The target is human RING finger and SPRY domain-containing protein 1 (RSPRY1).

Target sequence: LFLKEGRQLTYEKVNLSSIRAMLNSNDVSEYLKISPHGLEARCDASSFESVRCTFCVDAGVWYYEVTVVTSGVMQIGWATRDSKFLNHEGYGIGDDEYSCAYDGCRQLIWYNARSKPHIHPCWKEGDTVGFLLDLNEKQMIFFLNGNQLPPEKQVFSSTVSGFFAAASFMSYQQCEFNFGAKPF

Starting nanobody, numbered sequentially along the chain: QVQLQESGGGLVQPGSSLRLSCAASGFTFSSYIMHWVRQAPGKGPEWVSSISDSGDNTNYATSVKGRFSISRDNPSKTLYLQMNSLRPEDSAVYYCARVQHIFNASYAFDYRGQGTQVTVSS

Computed backbone of the complex, before any changes:
């Protein structure tokens, strides 16, 4: 999985057909619904439901996208295996030191259960959100419809193993993941 | 010091309309995106709608789109929610909320008021 933007960035290319990149139905909180193809998730529970994808990346530069299906509260980003799903306590991706997440409803970046505002407008249904993980430069970059935010670096201070794409969903929220099967 | 005071709820029949208000004080209202969030007994919070600081950009939960309309009046520091075609499943306490830094579980919104009860009885 990689993407080349007009800024001459170089991303690692991986043949995803051999890895079956999708949401991991064995690494998911109790009540999150995952589509049969593993690329779409929806919460219909009152708890904050979370999932990691099937692949863990520990080197290089990686990128995935999400299509916003509902424009409510979701926290989408990257988490290590050490990030715990405390869904009945209201904790999601970005609420520990092992994860960092973009929140397009509340205009926040979440890390270690702390939030800071970002400058993107609130996301709308149909928007494309991009998630770049640069393990060479130790940074995460979030995009809304191709427009990037400043890099996030704090999550790397915890000296961790590899990262998974990960997300948390408030009640009735839904999005669709693209790990590279469709063009970016 | 930050205060948000919700009003305008009530007991109504299905198909009725209500207009909720939220009076804000203690902060620069015109500088904040504002939200309506609702919570039914025994359920977690449900995001309903958002409106940008200028009022030009609005978003709605799928369950209320086409029926609810969010607006704001920055000079009077007041947020509104016009609720039309009300259904029993809209019954909840409605809160207005602003976005700020939070040191707690991220599922929570920053409420400052008591909320206003909307009950739609069949």
């Amino acid at each position: 999985l990689f993407l080349k933007e007009g800024r001459q960035l170089t991303y690692e290319k991986v043949n995803l057909s051999s890895i079956r990149a999708m949401l991991n139905s064995n690494d998911v909180s109790e009540y999150l619904k995952i589509s049969p193809h593993g690329l779409e998730a929806r919460c219909d529970a009152s708890s904050f439901e979370s999932v990691r994808c099937t692949f863990c990346v520990d080197a290089g530069v990686w990128y995935y996208e999400v299509t916003v299906v509902t424009s409510g509260v979701m926290q989408i980003g990257w988490a290590t295996r050490d990030s715990k799903f405390l869904n009945h306590e209201g904790y999601g991706i970005g609420d520990d030191e092992y994860s960092c997440a973009y929140d397009g409803c509340r205009q926040l970046i979440w890390y270690n259960a702390r939030s800071k505002p970002h400058i993107h407008p609130c996301w709308k249904e149909g928007d494309t959100v991009g998630f770049l993980l640069d393990l060479n430069e130790k940074q995460m970059i979030f995009f809304l419809n191709g427009n990037q935010l400043p890099p996030e670096k704090q999550v790397f201070s915890s000296t961790v193993s590899g990262f998974f794409a990960a997300a948390s969903f408030m009640s009735y929220q839904q999005c669709e993941f693209n790990f590279g099967a469709k063009p970016f | 010091q930050v205060q948000l005071q919700e009003s305008g709820g009530g007991l109504v029949q299905p198909g009725s309309s209500l207009r909720l208000s939220c009076a804000a004080s203690g902060f620069t209202f015109s500088s904040y995106i504002m939200h309506w969030v609702r919570q039914a007994p025994g359920k977690g919070p449900e995001w309903v709608s958002s409106i940008s600081d200028s009022g030009d950009n609005t978003n709605y939960a799928t369950s209320v789109k086409g029926r609810f309309s969010i607006s704001r009046d920055n000079p009077s520091k007041t947020l509104y929610l016009q609720m039309n075609s009300l259904r029993p499943e809209d019954s909840a306490v409605y809160y207005c909320a602003r976005v700020q830094h939070i040191f707690n579980a991220s599922y929570a919104f920053d409420y400052r008021g008591q909320g206003t009860q909307v009950t739609v009885s069949s």

All structures and binding effects described here, however plausible, are computed predictions and have not been measured.

The first mutant is Q100M/S106N, in CDR3. Gln100 only grazes target Ser115, while Ser106 hydrogen-bonds to target Gln75 and Asp95, makes backbone bonds to Gly90, Asp95 and Arg106, and rests against Trp110. The pair is predicted to be severely damaging, and the start remains the running best. No reliable binding pose emerges. Asparagine may be too large for the serine's polar network, but the two mutations are not tested apart.

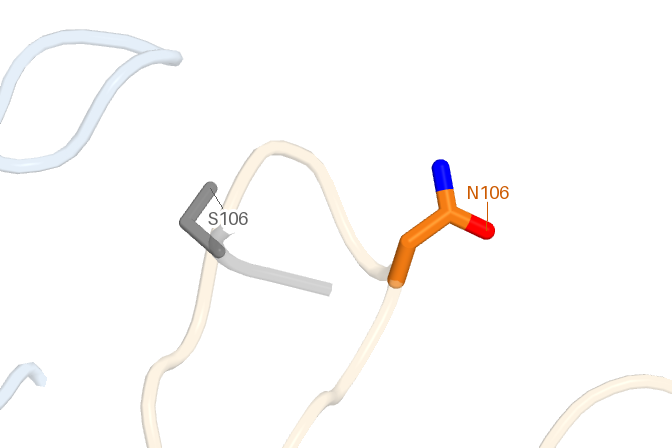
The S106N site with the earlier binder overlaid on the new pose and no target residue near enough to draw; close-ups show old side chains in gray, new ones in orange and target residues in blue. In every panel, a dashed line is a polar contact in that particular model; the discussion ignores those that don't recur across predictions.

T58Y/N59Y alters CDR2. The Thr58 backbone bonds to target Lys124, and Asn59 contacts target Ser71 while hydrogen-bonding to Lys124 and the Trp123 backbone. This mutant is far inferior by the score and is dropped. It cannot be placed on the target with confidence, possibly because two aromatic rings do not fit where small polar residues approach the target closely.

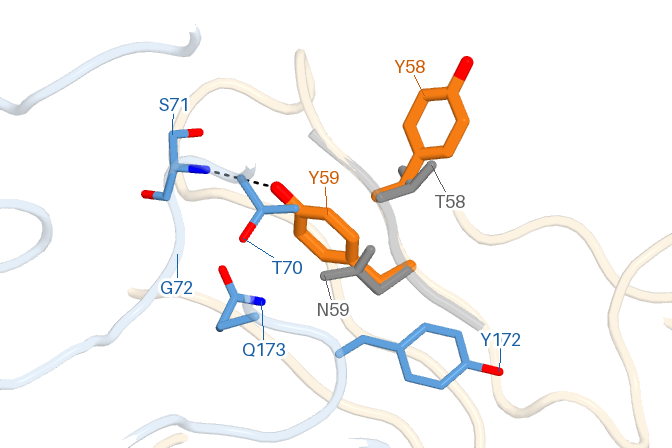
T58Y/N59Y with the earlier binder overlaid on the new pose, beside target Thr70, Ser71, Gly72, Tyr172 and Gln173.

N57S/Q100E replaces CDR2 Asn57, which hydrogen-bonds to target Lys124, and the peripheral Gln100 of CDR3. The combination is computed to be favorable and becomes the running best. Ser57 keeps the bond, and Glu100 still only brushes target Ser115. The contacts do not explain the gain, and neither mutation can be credited alone.

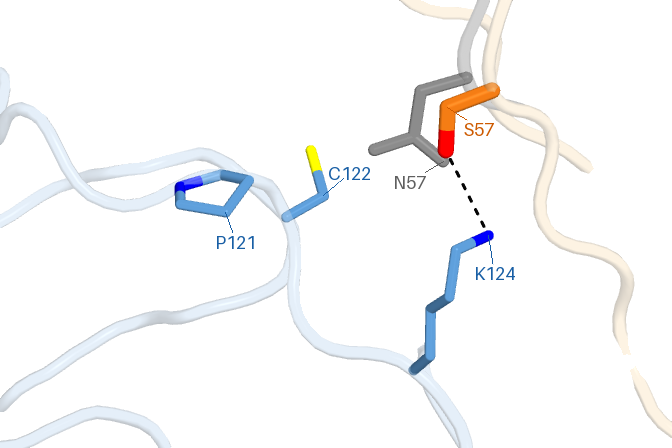
N57S beside target Pro121, Cys122 and Lys124.

I102S changes a CDR3 isoleucine that lies against target Trp110 and bonds through its backbone to Ser115. It is predicted to be tolerated, without benefit, and is not kept. Ser102 makes only glancing contact with target Ala113, Arg114 and Ser115. Binder Phe103 now meets target Arg114, which may offset the lost packing.

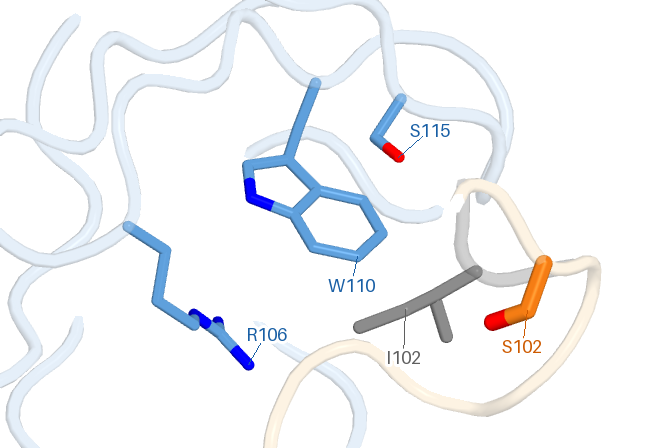
I102S with target Arg106, Trp110 and Ser115.

I33N is in CDR1, where Ile33 sits against target Gln107 and Cys122. The mutation is computed to be unfavorable, so the running best stands. Asn33 hydrogen-bonds to Gln107 but leaves Cys122. Losing that nonpolar contact may outweigh both the new bond and the contacts gained elsewhere, from binder Thr62 to target Glu125 and from binder Phe103 to target Arg114.

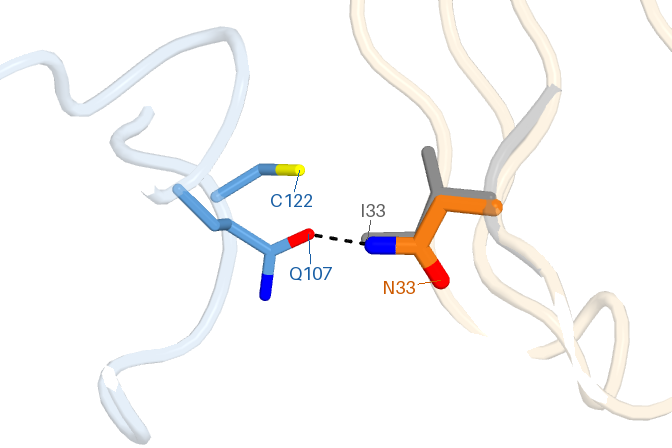
I33N facing target Gln107 and Cys122.

S57N/F109L reverts the CDR2 serine bonded to target Lys124 and replaces CDR3 Phe109, whose ring is nestled among target Val73, Arg106 and Met170. By the score it is greatly inferior, and it is set aside. No trustworthy pose is found. Since the starting design accommodates Asn57, suspicion falls on leucine failing to fill the ring's space, although F109L is not tested alone.

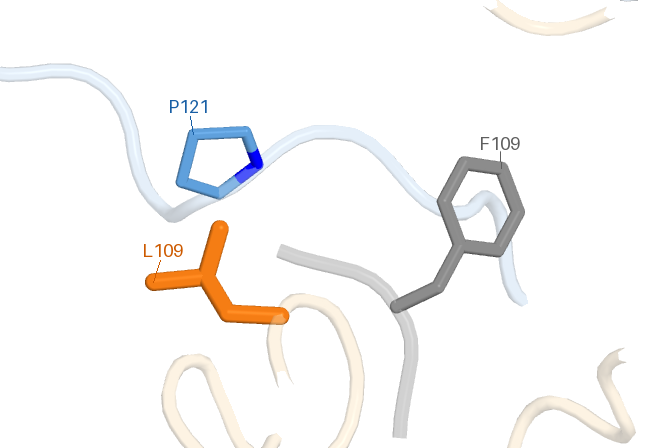
F109L with the earlier binder overlaid on the new pose, near target Pro121.

I33T again replaces the CDR1 isoleucine next to target Gln107 and Cys122. It is predicted to be advantageous and joins the running best. Thr33 hydrogen-bonds to Gln107 and still touches Cys122, while binder Phe103 and Tyr107 gain packing against target Arg114 and Ser46, respectively. Threonine is branched like isoleucine, which probably lets it add a polar bond while keeping the contact that asparagine gives up.

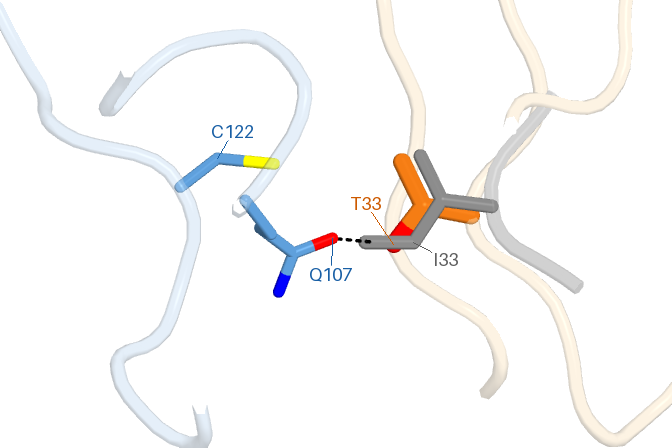
I33T facing target Gln107 and Cys122.

I102T/A105Y changes two CDR3 residues. Ile102 contacts target Trp110 and makes backbone bonds with Ser115, and Ala105 lies against target Gly90 and Tyr91. The mutant is computed to be probably unfavorable and is not adopted. Tyr105 keeps the alanine's partners, but Thr102 only skims target Arg114 and Ser115. Binder Phe103 leaves target Arg114, and binder Ser106 loses its backbone bond to target Gly90, so either mutation may be shifting the loop.

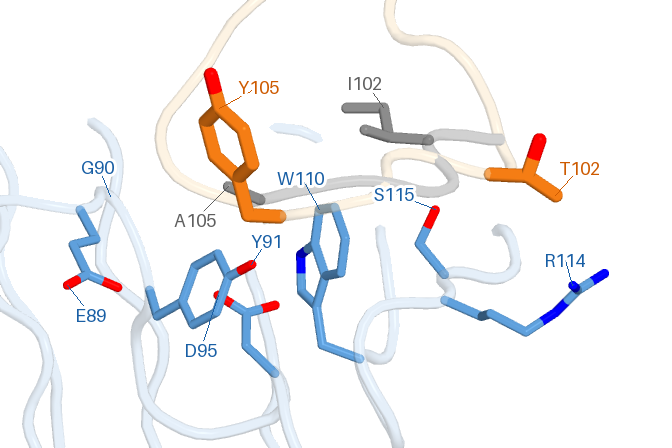
I102T/A105Y among target Glu89, Gly90, Tyr91, Asp95, Trp110, Arg114 and Ser115.

F103I/A105P, in the same loop, replaces the phenylalanine resting on target Arg114 and the alanine beside target Gly90 and Tyr91. Slightly superior by the score, it becomes the running best. Pro105 retains both partners, Ile103 scarcely reaches target Ala113, and binder Ser106 loses its backbone bond to target Asp95. The contacts offer no clear reason for a gain. Proline may stiffen the loop usefully, but its effect is not isolated.

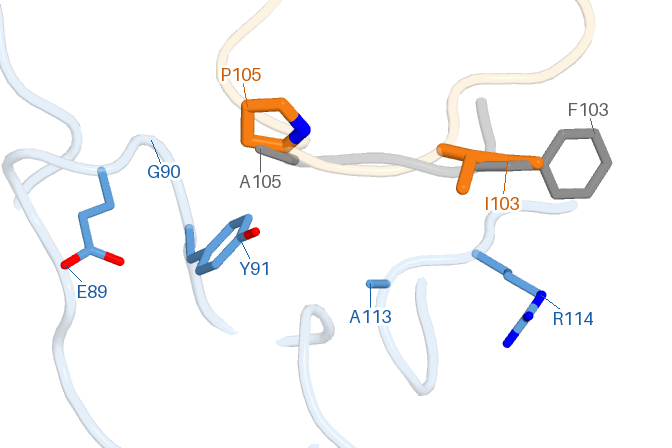
F103I/A105P with target Glu89, Gly90, Tyr91, Ala113 and Arg114.

Y107L removes a CDR3 ring that touches target Ser46, Ser47, Phe48, Gly90 and Met170. This tyrosine also hydrogen-bonds to target Ser171 and the backbones of Ser46 and Gly90. The mutant is about level by the score, and tyrosine stays. Leu107 keeps the packing against Phe48, Gly90 and Met170 and the backbone bond to Gly90, which may be the contacts that matter most. Some hydrogen bonds lapse elsewhere, perhaps balanced by new packing that includes binder Pro45 and Trp47 against target Met170.

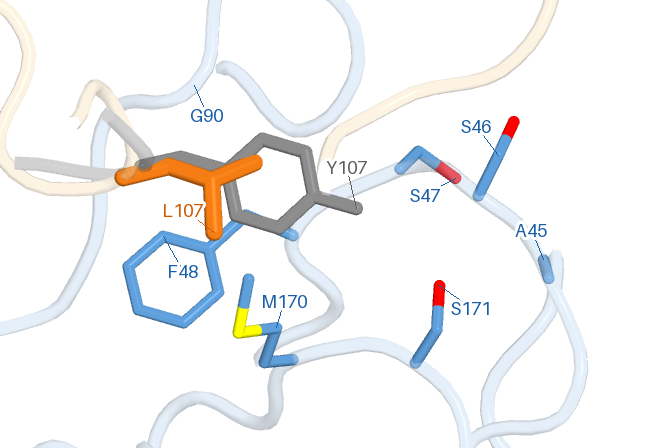
Y107L with target Ser46, Ser47, Phe48, Gly90, Met170 and Ser171.

N104G strips the side chain from CDR3 Asn104, which contacts target Tyr91 and pairs its backbone with that of target Ala113. The mutation is predicted to be advantageous and is carried forward. Gly104 keeps the backbone bond. Binder Ile102 gains packing with target Leu108 and a backbone bond with Ser115, and binder Ser106 recovers its backbone bond to target Asp95, though binder Tyr107 loses target Ser46 and Ser171. Glycine's flexibility may let the loop settle more closely ahead of the proline.

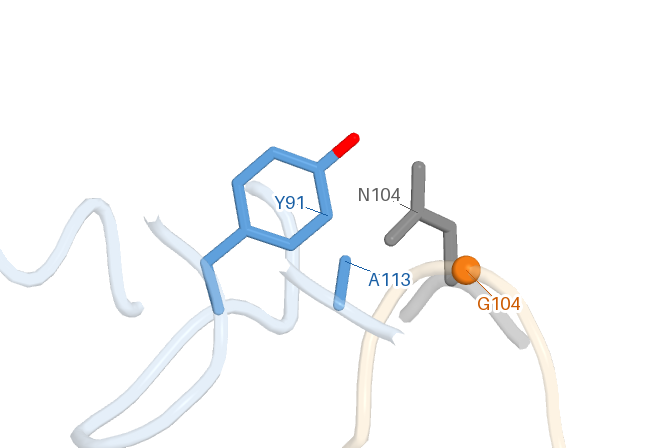
N104G next to target Tyr91 and Ala113.

H101I/P105M replaces CDR3 His101, which bonds to the backbone of target Ser115 and leans on Pro117, and the proline against target Gly90 and Tyr91. The pair is computed to be strongly unfavorable and is discarded. Both new residues keep the old packing partners, but Ile101 can bond to Ser115 only through its own backbone. Binder Val99 and Ile102 lose target Leu108, and Ile102 also loses target Arg106, despite some gains nearby. Removing the histidine's polar bond, the proline's rigidity or both may unseat the loop.

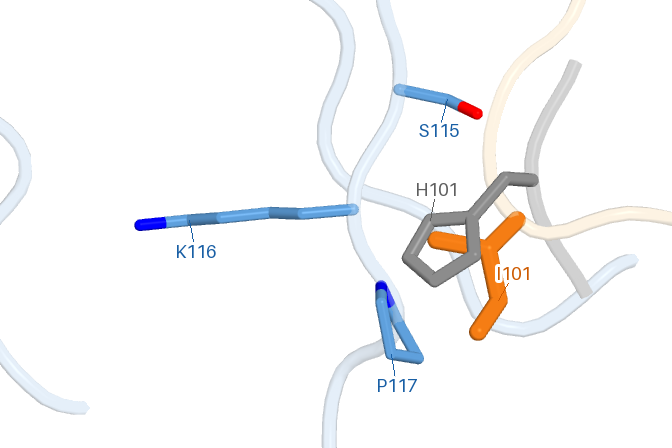
H101I alongside target Ser115, Lys116 and Pro117.

Y107Q changes the CDR3 tyrosine, which now lies against target Ser47, Phe48, Gly90 and Met170 and bonds to the Ser47 and Gly90 backbones. Glutamine is predicted to be tolerated, leaving the running best unchanged. Gln107 bonds to the target Ser46 backbone and preserves the same Phe48, Gly90 and Met170 contacts as leucine. This again suggests that the position does not need a ring.

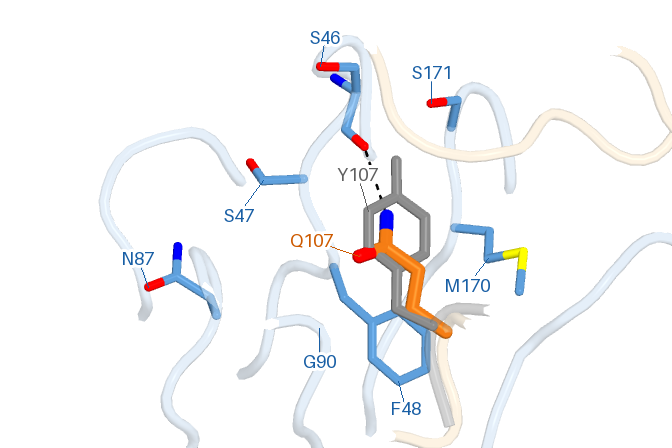
Y107Q with target Ser46, Ser47, Phe48, Asn87, Gly90 and Met170.

S106N/F109D alters the CDR3 serine bonded to target Gln75, Gly90, Asp95 and Arg106, and the phenylalanine among target Val73, Arg106 and Met170. It is predicted to be highly damaging and is rejected. The complex has no dependable pose from which to read contacts. Asparagine may crowd the polar site, and aspartate would put a charge against largely nonpolar neighbors; either could account for the result.

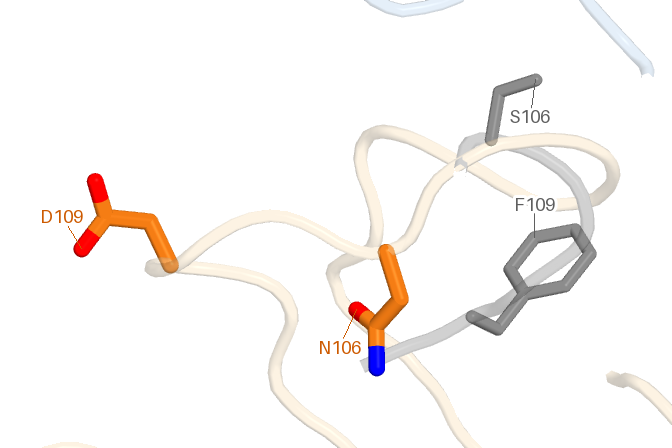
S106N/F109D with the earlier binder overlaid on the new pose and no target residue near enough to draw.

The overall best is I33T/N57S/Q100E/F103I/N104G/A105P. It is far superior to the start by the score, and its interface is predicted with confidence.

Final sequence: QVQLQESGGGLVQPGSSLRLSCAASGFTFSSYTMHWVRQAPGKGPEWVSSISDSGDSTNYATSVKGRFSISRDNPSKTLYLQMNSLRPEDSAVYYCARVEHIIGPSYAFDYRGQGTQVTVSS

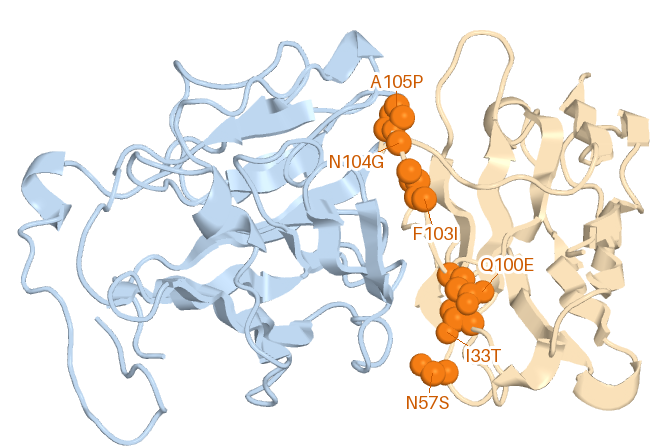
The final complex, with the target in pale blue, the binder in pale orange and side chains that differ from the start as orange spheres.

The predictions favor a binder that holds RSPRY1 mainly through CDR3. They point to a small polar serine at binder position 106, bonding to target Gln75 and Asp95, and an aromatic ring at 109, against target Val73, Arg106 and Met170. They also favor glycine at 104 and keeping His101 and Pro105 together. Binder position 107 accepts tyrosine, leucine or glutamine, each long enough to reach target Phe48 and Met170, and 102 tolerates serine in the one background tested.

In CDR1, threonine is preferred at 33, where it combines a bond to target Gln107 with packing against Cys122; asparagine supplies only the bond and is best avoided. Compact polar residues at binder positions 57 to 59 suit target Trp123 and Lys124. The framework adds modelled contacts that no mutant tests, including Trp47 against target Ser71, Gly72 and Cys105, and a salt bridge from Lys65 to target Glu125.

The predictions argue most strongly against paired tyrosines at binder positions 58 and 59, asparagine at 106, loss of the ring at 109, and replacing His101 and Pro105 at once. Each of these warnings rests on double mutants, so the share of any single mutation remains an inference.